# Mutational analysis of a minibinder against a lipocalin-like protein

The target is a lipocalin-like domain-containing protein from Bacteroidota, and the starting design is a 69-residue, three-helix minibinder.

Target sequence: MKLKVFFSCLVLVFLSFKSWSQESFPASWEGNYKGDLEIYGVDSIAMRVTMILNIKKKSDSIFKWKITYNFKGKVDVRDYILKLIDAKNGHYTIDEKNTIVIDSYFRANILTSFFEVQDSFIVSTYSRKGNSIIFEIISANGKKRTSSGNKLFEGETIPKVNSYLVNGRQKAVLIKQ

Starting binder: MEKEVKEAKEIAEEVAIDITHYFYGVEHYDKFLKIYEKLMKGELTEEDFEELKEIKKAVEEKKKKYGRR

Structure prediction before any mutation:
């Protein structure tokens, strides 16, 4: 009698732990995160903009991905959706709900998008680090390039390599609230 | 000159977030930040001020064309 009761309590505890520990991306990233978006000039941080990221599950394949920016009382809200496309390959999309849908790839606890719009190349990353999400943007000018290679070197054909002007860098450390 | 600096600060604050946006303002990123740094140092020129107004106009036109307005 007493041993059976003790055994039943232990099983309940184990089941509780198992349920709690099984969340993965994107569910494990649910929450509200806040920090300053640092906008870099050449020599220093030129501006700081308050950034809030809110991630909330809507279904097994759809998550709210809401970004709020605030600079000196001017507010901009980007009410995006993260959508699961192929979990095996870490493939998601960010739907900006204005006809733009950006492919995003999850690797090593980092969600990365690389895309081109007009003459800009954009890399966006969200990296989970402890209780934080590190958000980074790099932008490059697709029309400002230099070229090298496309020559023989020591008997080997060296392919052409293009290099681009990186004109923008932004970073935020978003702390879970 | 003081009126122009005040107006430039208001313009900069209105478009600051948009400069980070990849199709509203990111093409103006370098130019805007150079002007903004001059503005904060009290070094704004008339040419800078005219250019800032043109950036605002360009951003607002893209927001109307592509944005929710």
């Amino acid at each position: 009698m007493k041993l059976k009761v003790f055994f039943s309590c232990l099983v309940l505890v184990f089941l509780s732990f198992k349920s709690w520990s099984q969340e993965s991306f994107p569910a494990s990233w649910e929450g509200n995160y806040k920090g300053d978006l640092e906008i870099y000039g050449v020599d220093s941080i030129a501006m700081r903009v308050t950034m809030i990221l809110n991630i909330k599950k809507k279904s097994d394949s759809i998550f709210k991905w809401k970004i709020t920016y605030n600079f000196k009382g001017k507010v901009d809200v980007r009410d995006y959706i993260l959508k699961l496309i192929d979990a095996k390959n870490g493939h998601y999309t960010i739907d900006e709900k204005n006809t733009i849908v950006i492919d995003s790839y999850f690797r090593a606890n980092i969600l990365t998008s690389f895309f081109e719009v007009q003459d800009s190349f954009i890399v966006s990353t969200y990296s989970r680090k402890g209780n934080s999400i590190i958000f980074e943007i790099i932008s490059a000018n697709g029309k400002k390039r230099t070229s090298s290679g496309n020559k023989l070197f020591e008997g080997e054909t060296i392919p052409k390599v293009n290099s681009y002007l990186v004109n923008g860098r932004q970073k935020a450390v978003l702390i879970k609230q | 000159m003081e009126k122009e600096v005040k107006e430039a600060k208001e313009i900069a604050e209105e478009v600051a977030i948009d400069i980070t946006h990849y199709f509203y303002g990111v093409e103006h990123y370098d130019k805007f930040l150079k002007i903004y740094e001059k503005l904060m140092k009290g070094e704004l020129t008339e040419e800078d001020f005219e250019e800032l107004k043109e950036i605002k106009k360009a951003v607002e036109e893209k927001k109307k064309k592509y944005g929710r307005r």

The site lies across the target's strands and adjoining loops. It offers nonpolar side chains, including Met47, Val49, Phe71, Ile122 and Ile137, alongside charged ones such as Lys74, Asp76 and Arg78.

All structures and mutational effects described here are computed predictions, not measurements. Each mutant is made from, and compared with, the best binder so far, called the incumbent.

## I19L, Y22P, L33A and M40E

Binder Tyr22 hydrogen-bonds to target Glu96 and lies against Ile100, Phe115, Val117 and Ile122, while binder Leu33 touches target Ile39, Ala46 and Met47. The binder's Ile19 and Met40 have no consistent partners. With all four replaced, predicted affinity rises, and the mutant becomes the incumbent.

The binder settles into a shifted pose, with its Leu19 on target Met47, its Pro22 on Ile137, its Ala33 on Ala46 and its Glu40 grazing Lys72. The new seating may fit better, but no single mutation can be credited.

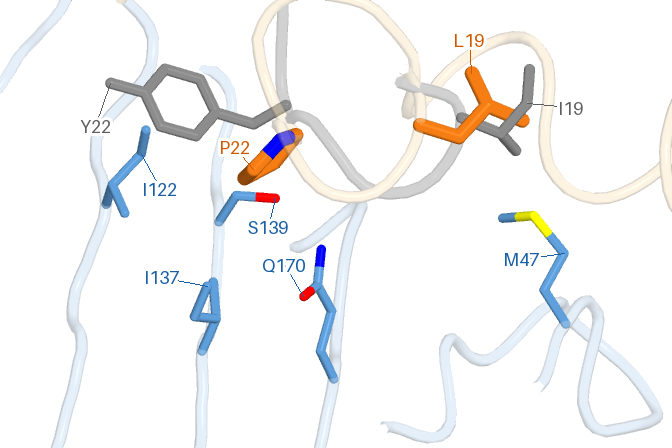
Y22P and I19L near target Met47, Ile122 and Ile137, with the old binder laid onto the new pose (old side chains gray, new orange, target residues blue). Dashes in these pictures mark polar contacts in a single prediction; the text follows the consensus of the predictions, so the two can differ.

## V26S

Binder Val26, in helix 2, rests against target Asn167. Serine leaves predicted affinity essentially unchanged and is not kept. It retains that contact and hydrogen-bonds to target Ser139, a gain perhaps offset by the cost of taking a hydroxyl out of water.

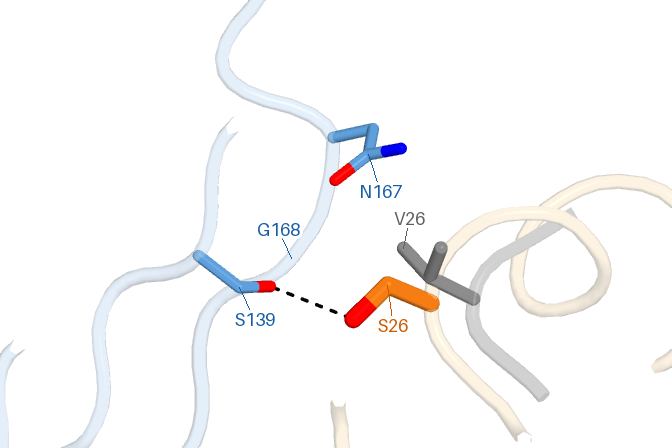
V26S with target Ser139, Asn167 and Gly168.

## R68K

In the binder's tail, Arg68 forms a salt bridge with target Asp76 but also approaches the like-charged Arg78. Predicted affinity holds level with lysine, so the incumbent stands. Both interactions give way to a backbone hydrogen bond with target Asn98, and these changes may roughly cancel.

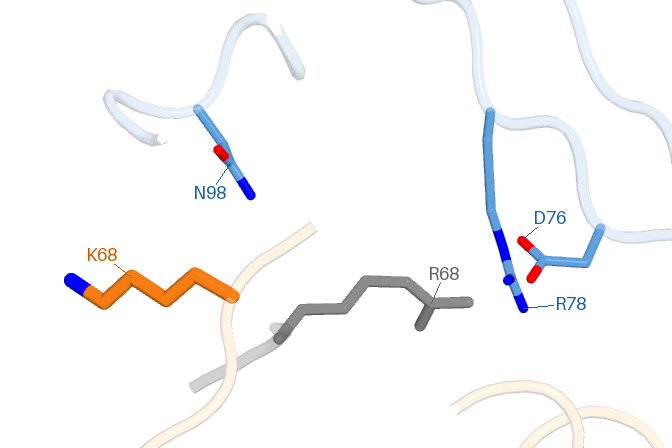
R68K with target Asp76, Arg78 and Asn98.

## A16M

The binder's small Ala16, in helix 1, touches target Phe71. On mutation to methionine, predicted affinity rises, and A16M is carried forward. The longer, flexible side chain reaches target Met47 and Val49 as well as Phe71, probably covering nonpolar surface that alanine cannot.

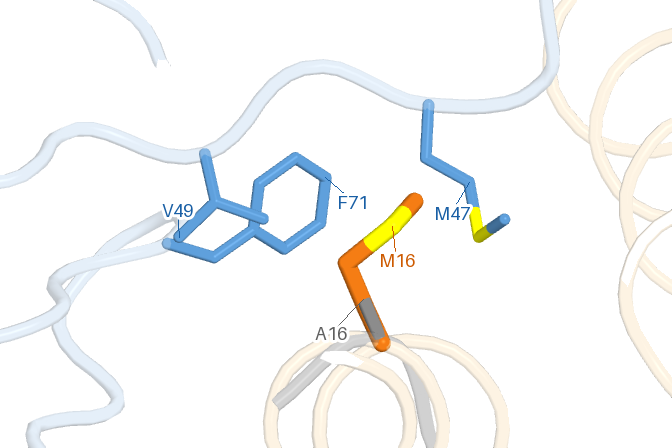
A16M with target Met47, Val49 and Phe71.

## H28L

Binder His28, in helix 2, has no lasting contact with the target. Predicted affinity rises sharply when it becomes leucine, making this mutant the incumbent.

Leu28 also lacks a partner, so direct contacts do not explain the gain. Nearby, binder Phe23 trades target Gln118 for Ile122, and binder Val26 moves its packing from target Asn167 to Gly41 and Val42. Leucine favors helices and may stabilize the binder in a shape that suits the site.

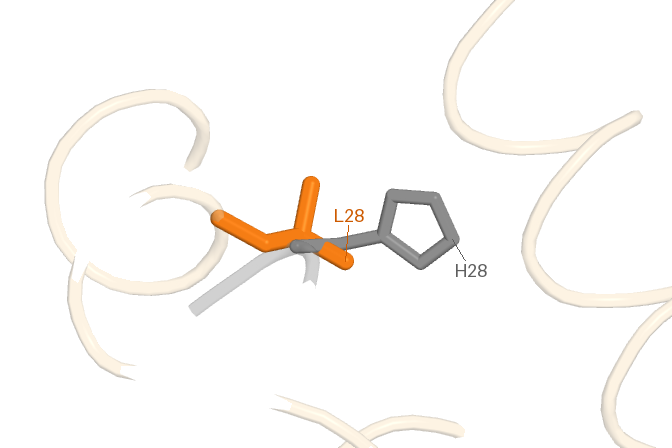
H28L, with no target residue near enough to draw.

## T20I, P22A, K65R and Y66K

Binder Thr20 nestles against target Leu37, Val49 and Tyr69 and hydrogen-bonds to Arg78, while binder Pro22 covers target Ile122 and Ile137. The binder's Lys65 and Tyr66 engage the target loop around Gln118. Changing all four makes predicted affinity fall steeply, and the set is discarded.

Binder Ile20 loses target Leu37 and, lacking a hydroxyl, the Arg78 bond. Binder Ile17 also leaves target Tyr69, Asn70 and Phe71. These losses are plausible causes, although the mutations' effects cannot be separated.

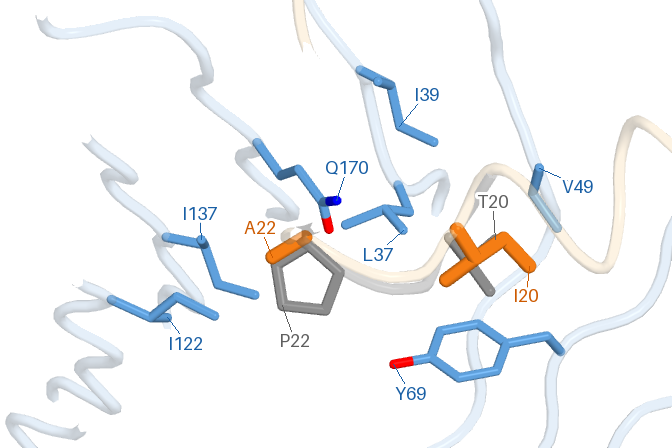
T20I and P22A with target Leu37, Val49, Tyr69, Ile122 and Ile137.

## G25H

Gly25, in the loop after the binder's first helix, only brushes target Asn167. With histidine here, predicted affinity falls, and glycine stays. The ring makes marginal contact with target Leu165 and Asn167, and binder Phe23 leaves target Val117 and Ile122. A bulky residue may strain this loop for little return.

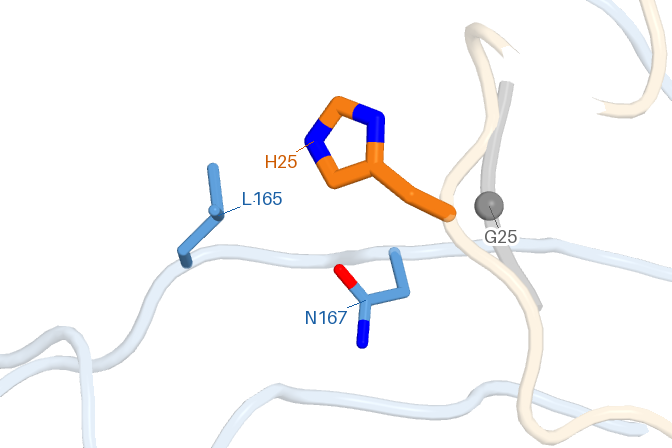
G25H with target Leu165 and Asn167.

## Y66V

Binder Tyr66, in helix 3, lies on target Val117 and Gln118 and hydrogen-bonds to the Asp119 backbone. Valine makes no appreciable difference to predicted affinity and is not adopted. It preserves the packing without the hydrogen bond, suggesting that this bond is dispensable.

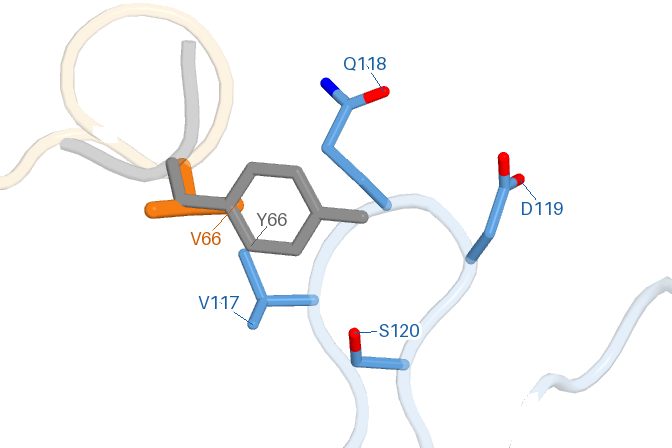
Y66V with target Val117, Gln118, Asp119 and Ser120.

## G67K

The backbone of binder Gly67 hydrogen-bonds to target Asn98. Introducing lysine brings a large fall in predicted affinity, so the incumbent remains. Lys67 finds no stable partner, and binder Arg68 loses the salt bridge it makes with target Glu96 in the incumbent. Glycine probably permits a backbone shape that holds the tail against the target.

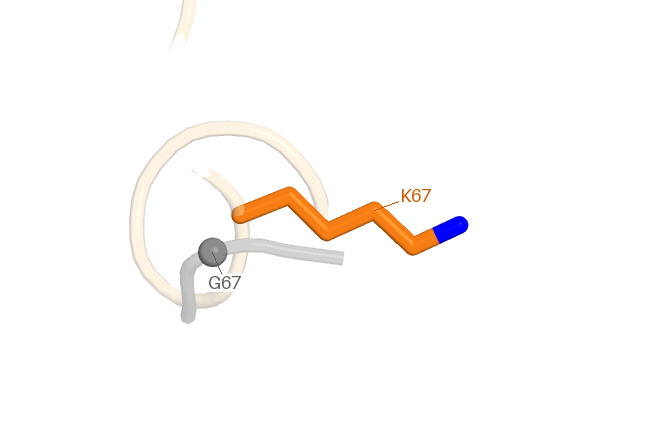
G67K, with the old binder laid onto the new pose and no target residue near enough to draw.

## T20G

This mutation removes the side chain of binder Thr20, which touches target Leu37, Val49 and Tyr69 and bonds to Arg78. Predicted affinity falls heavily, and threonine is retained. Only the backbone hydrogen bond to target Gln170 survives at this position. Threonine seems to suit the mixed surface by offering both a methyl group and a hydroxyl, and glycine may also loosen the helix.

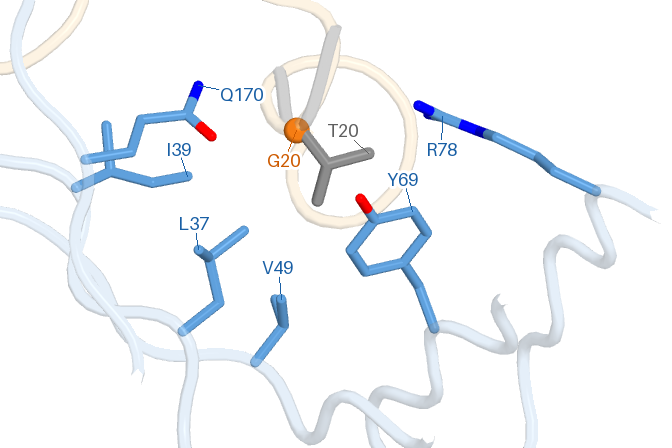
T20G with target Leu37, Val49, Tyr69, Arg78 and Gln170.

## P22M, D30Q, Y36I and K65T

In the incumbent, Pro22 contacts target Ile122 and Ile137, Asp30 meets target Gly41 and Val42, Tyr36 touches target Phe71, and Lys65 engages target Gln118. The combined mutant falls far below it in predicted affinity and is set aside.

The binder's Gln30 and Thr65 preserve their hydrogen bonds, but its Met22 and Ile36 make no persistent contact, and its Ile17 leaves target Asn70 and Phe71. Lost nonpolar packing is a likely cause, though no one mutation is isolated.

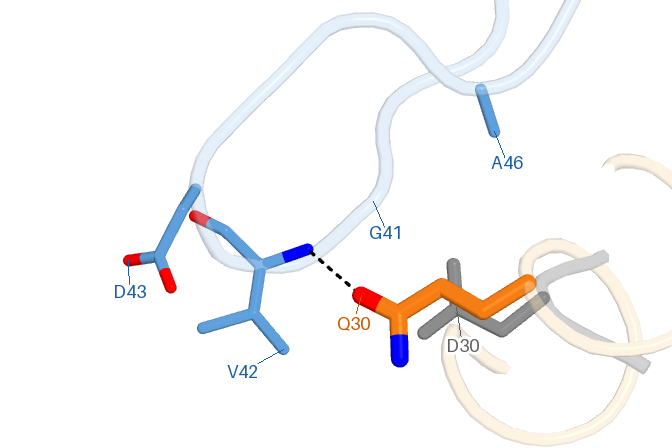
D30Q with target Gly41, Val42, Asp43 and Ala46.

## H21F

Binder His21, just beyond helix 1, both leans on and hydrogen-bonds to target Arg78. When phenylalanine takes its place, predicted affinity falls sharply, and the mutant is dropped. The new ring still touches Arg78 but has no nitrogen to accept the bond, and binder Pro22 loses target Ile137. An aromatic ring alone appears insufficient here.

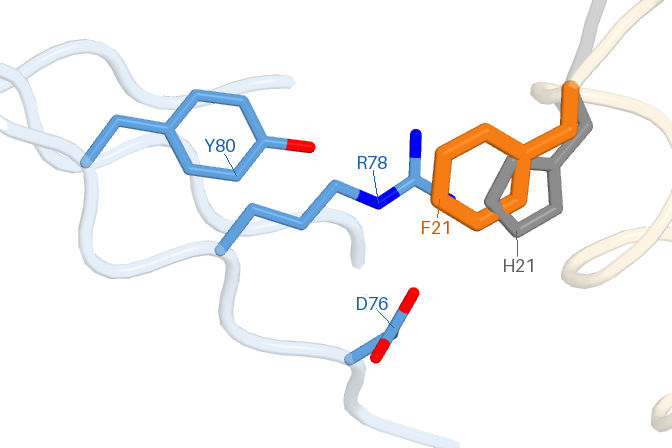
H21F with target Asp76, Arg78 and Tyr80.

## G25N

Binder Gly25, at the fringe of target Asn167, now becomes asparagine. Predicted affinity is about the same, and the incumbent is kept. Asn25 sits against Asn167, while binder Phe23 again leaves target Val117 and Ile122. That loss alone is therefore unlikely to explain the histidine result, and the loop may simply accommodate asparagine more easily.

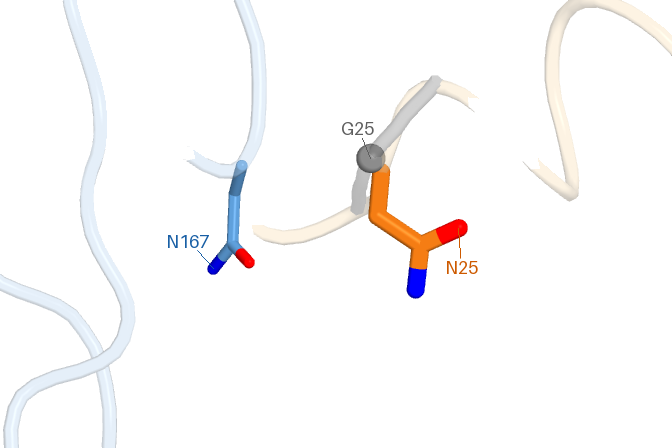
G25N with target Asn167.

## I17Y

From helix 1, binder Ile17 contacts target Tyr69, Asn70, Phe71, Lys74 and Asp76. A steep fall in predicted affinity follows its mutation to tyrosine, so isoleucine stays. Tyr17 touches only target Lys74 and Asp76, and binder Glu10 loses its salt bridge to Lys74. The long ring probably cannot fit where compact isoleucine sits.

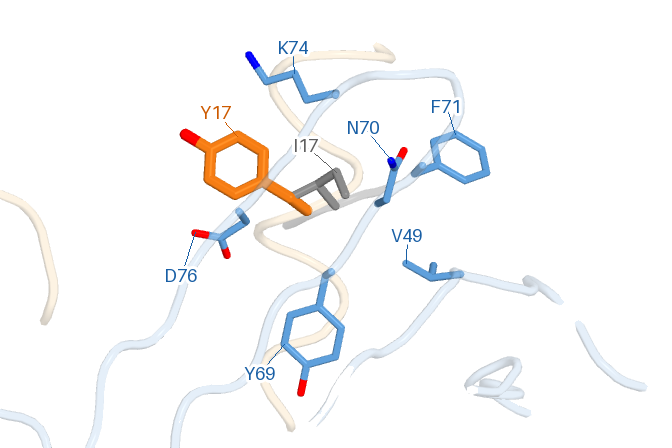
I17Y with target Tyr69, Asn70, Phe71, Lys74 and Asp76.

## V26N, A33M, K65S and Y66M

Binder Val26 rests on target Gly41 and Val42, binder Ala33 on target Ala46, and binder Lys65 and Tyr66 on the target's Gln118 loop. Mutated together, they send predicted affinity falling far, and none is kept. The mutant cannot be placed reliably on the target, so contacts offer no explanation.

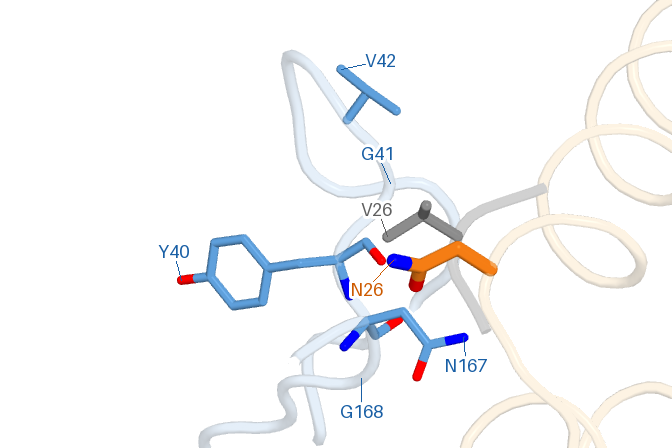
V26N near target Gly41, Val42 and Asn167, with the mutant laid onto the incumbent's pose.

## E14G, Y24F, V26K and F32S

The binder's Glu14 touches target Lys74, its Tyr24 skims target Ser139, Asn167 and Gly168, its Val26 meets target Gly41 and Val42, and its Phe32 covers target Met47. Predicted affinity falls greatly with these replacements, leaving the incumbent in place. The binding geometry is too uncertain to interpret. Glycine within a helix and the loss of a nonpolar ring are possible liabilities, but neither is tested alone.

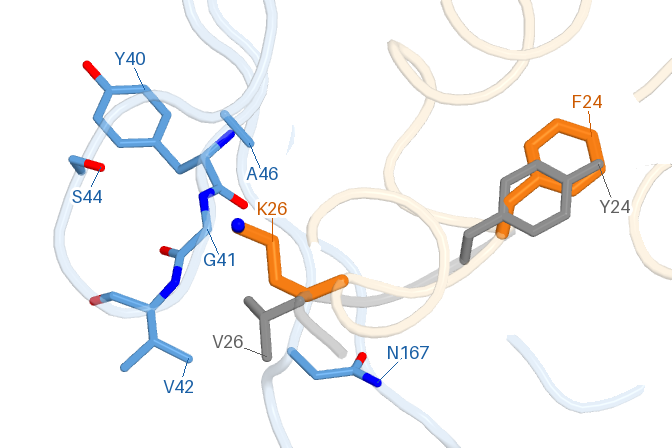
V26K and Y24F near target Gly41, Val42 and Asn167, with the mutant laid onto the incumbent's pose.

## The final design: A16M, I19L, Y22P, H28L, L33A and M40E

The best design is the incumbent established by H28L. Its predicted affinity is far above that of the start, and its interface is modelled with confidence.

Final binder: MEKEVKEAKEIAEEVMIDLTHPFYGVELYDKFAKIYEKLEKGELTEEDFEELKEIKKAVEEKKKKYGRR

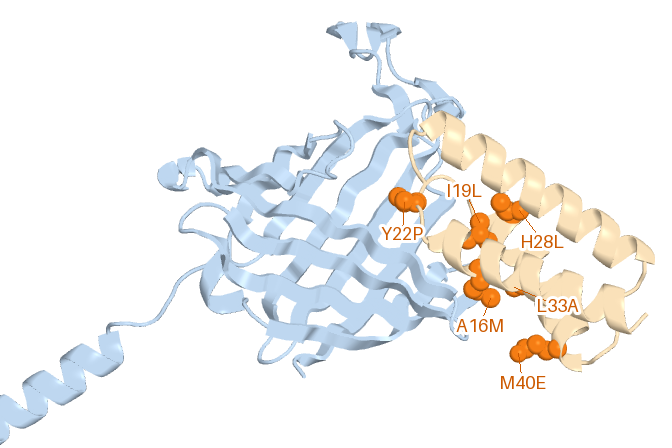
The final complex, with the target pale blue, the binder pale orange and side chains that differ from the start as orange spheres.

The predictions favor an interface built on the binder's first helix and the following loop. They prefer a long nonpolar side chain at position 16 for target Met47, Val49 and Phe71, and a compact branched one at 17 beside target Tyr69 and Phe71. Positions 20 and 21 do best with residues that both pack and hydrogen-bond to target Arg78, as threonine and histidine do. Binder Pro22 covers target Ile122 and Ile137, although it is never tested alone. Leucine at 28 and glycine at 67 are also favored, probably for their effects on the binder's shape.

The predictions argue against tyrosine at binder position 17, glycine at 20, phenylalanine at 21, histidine at 25 and lysine at 67. Gaining a side-chain hydrogen bond at 26 or losing one at 66 scarcely alters predicted affinity, so the polar contacts most worth preserving appear to be those with target Arg78.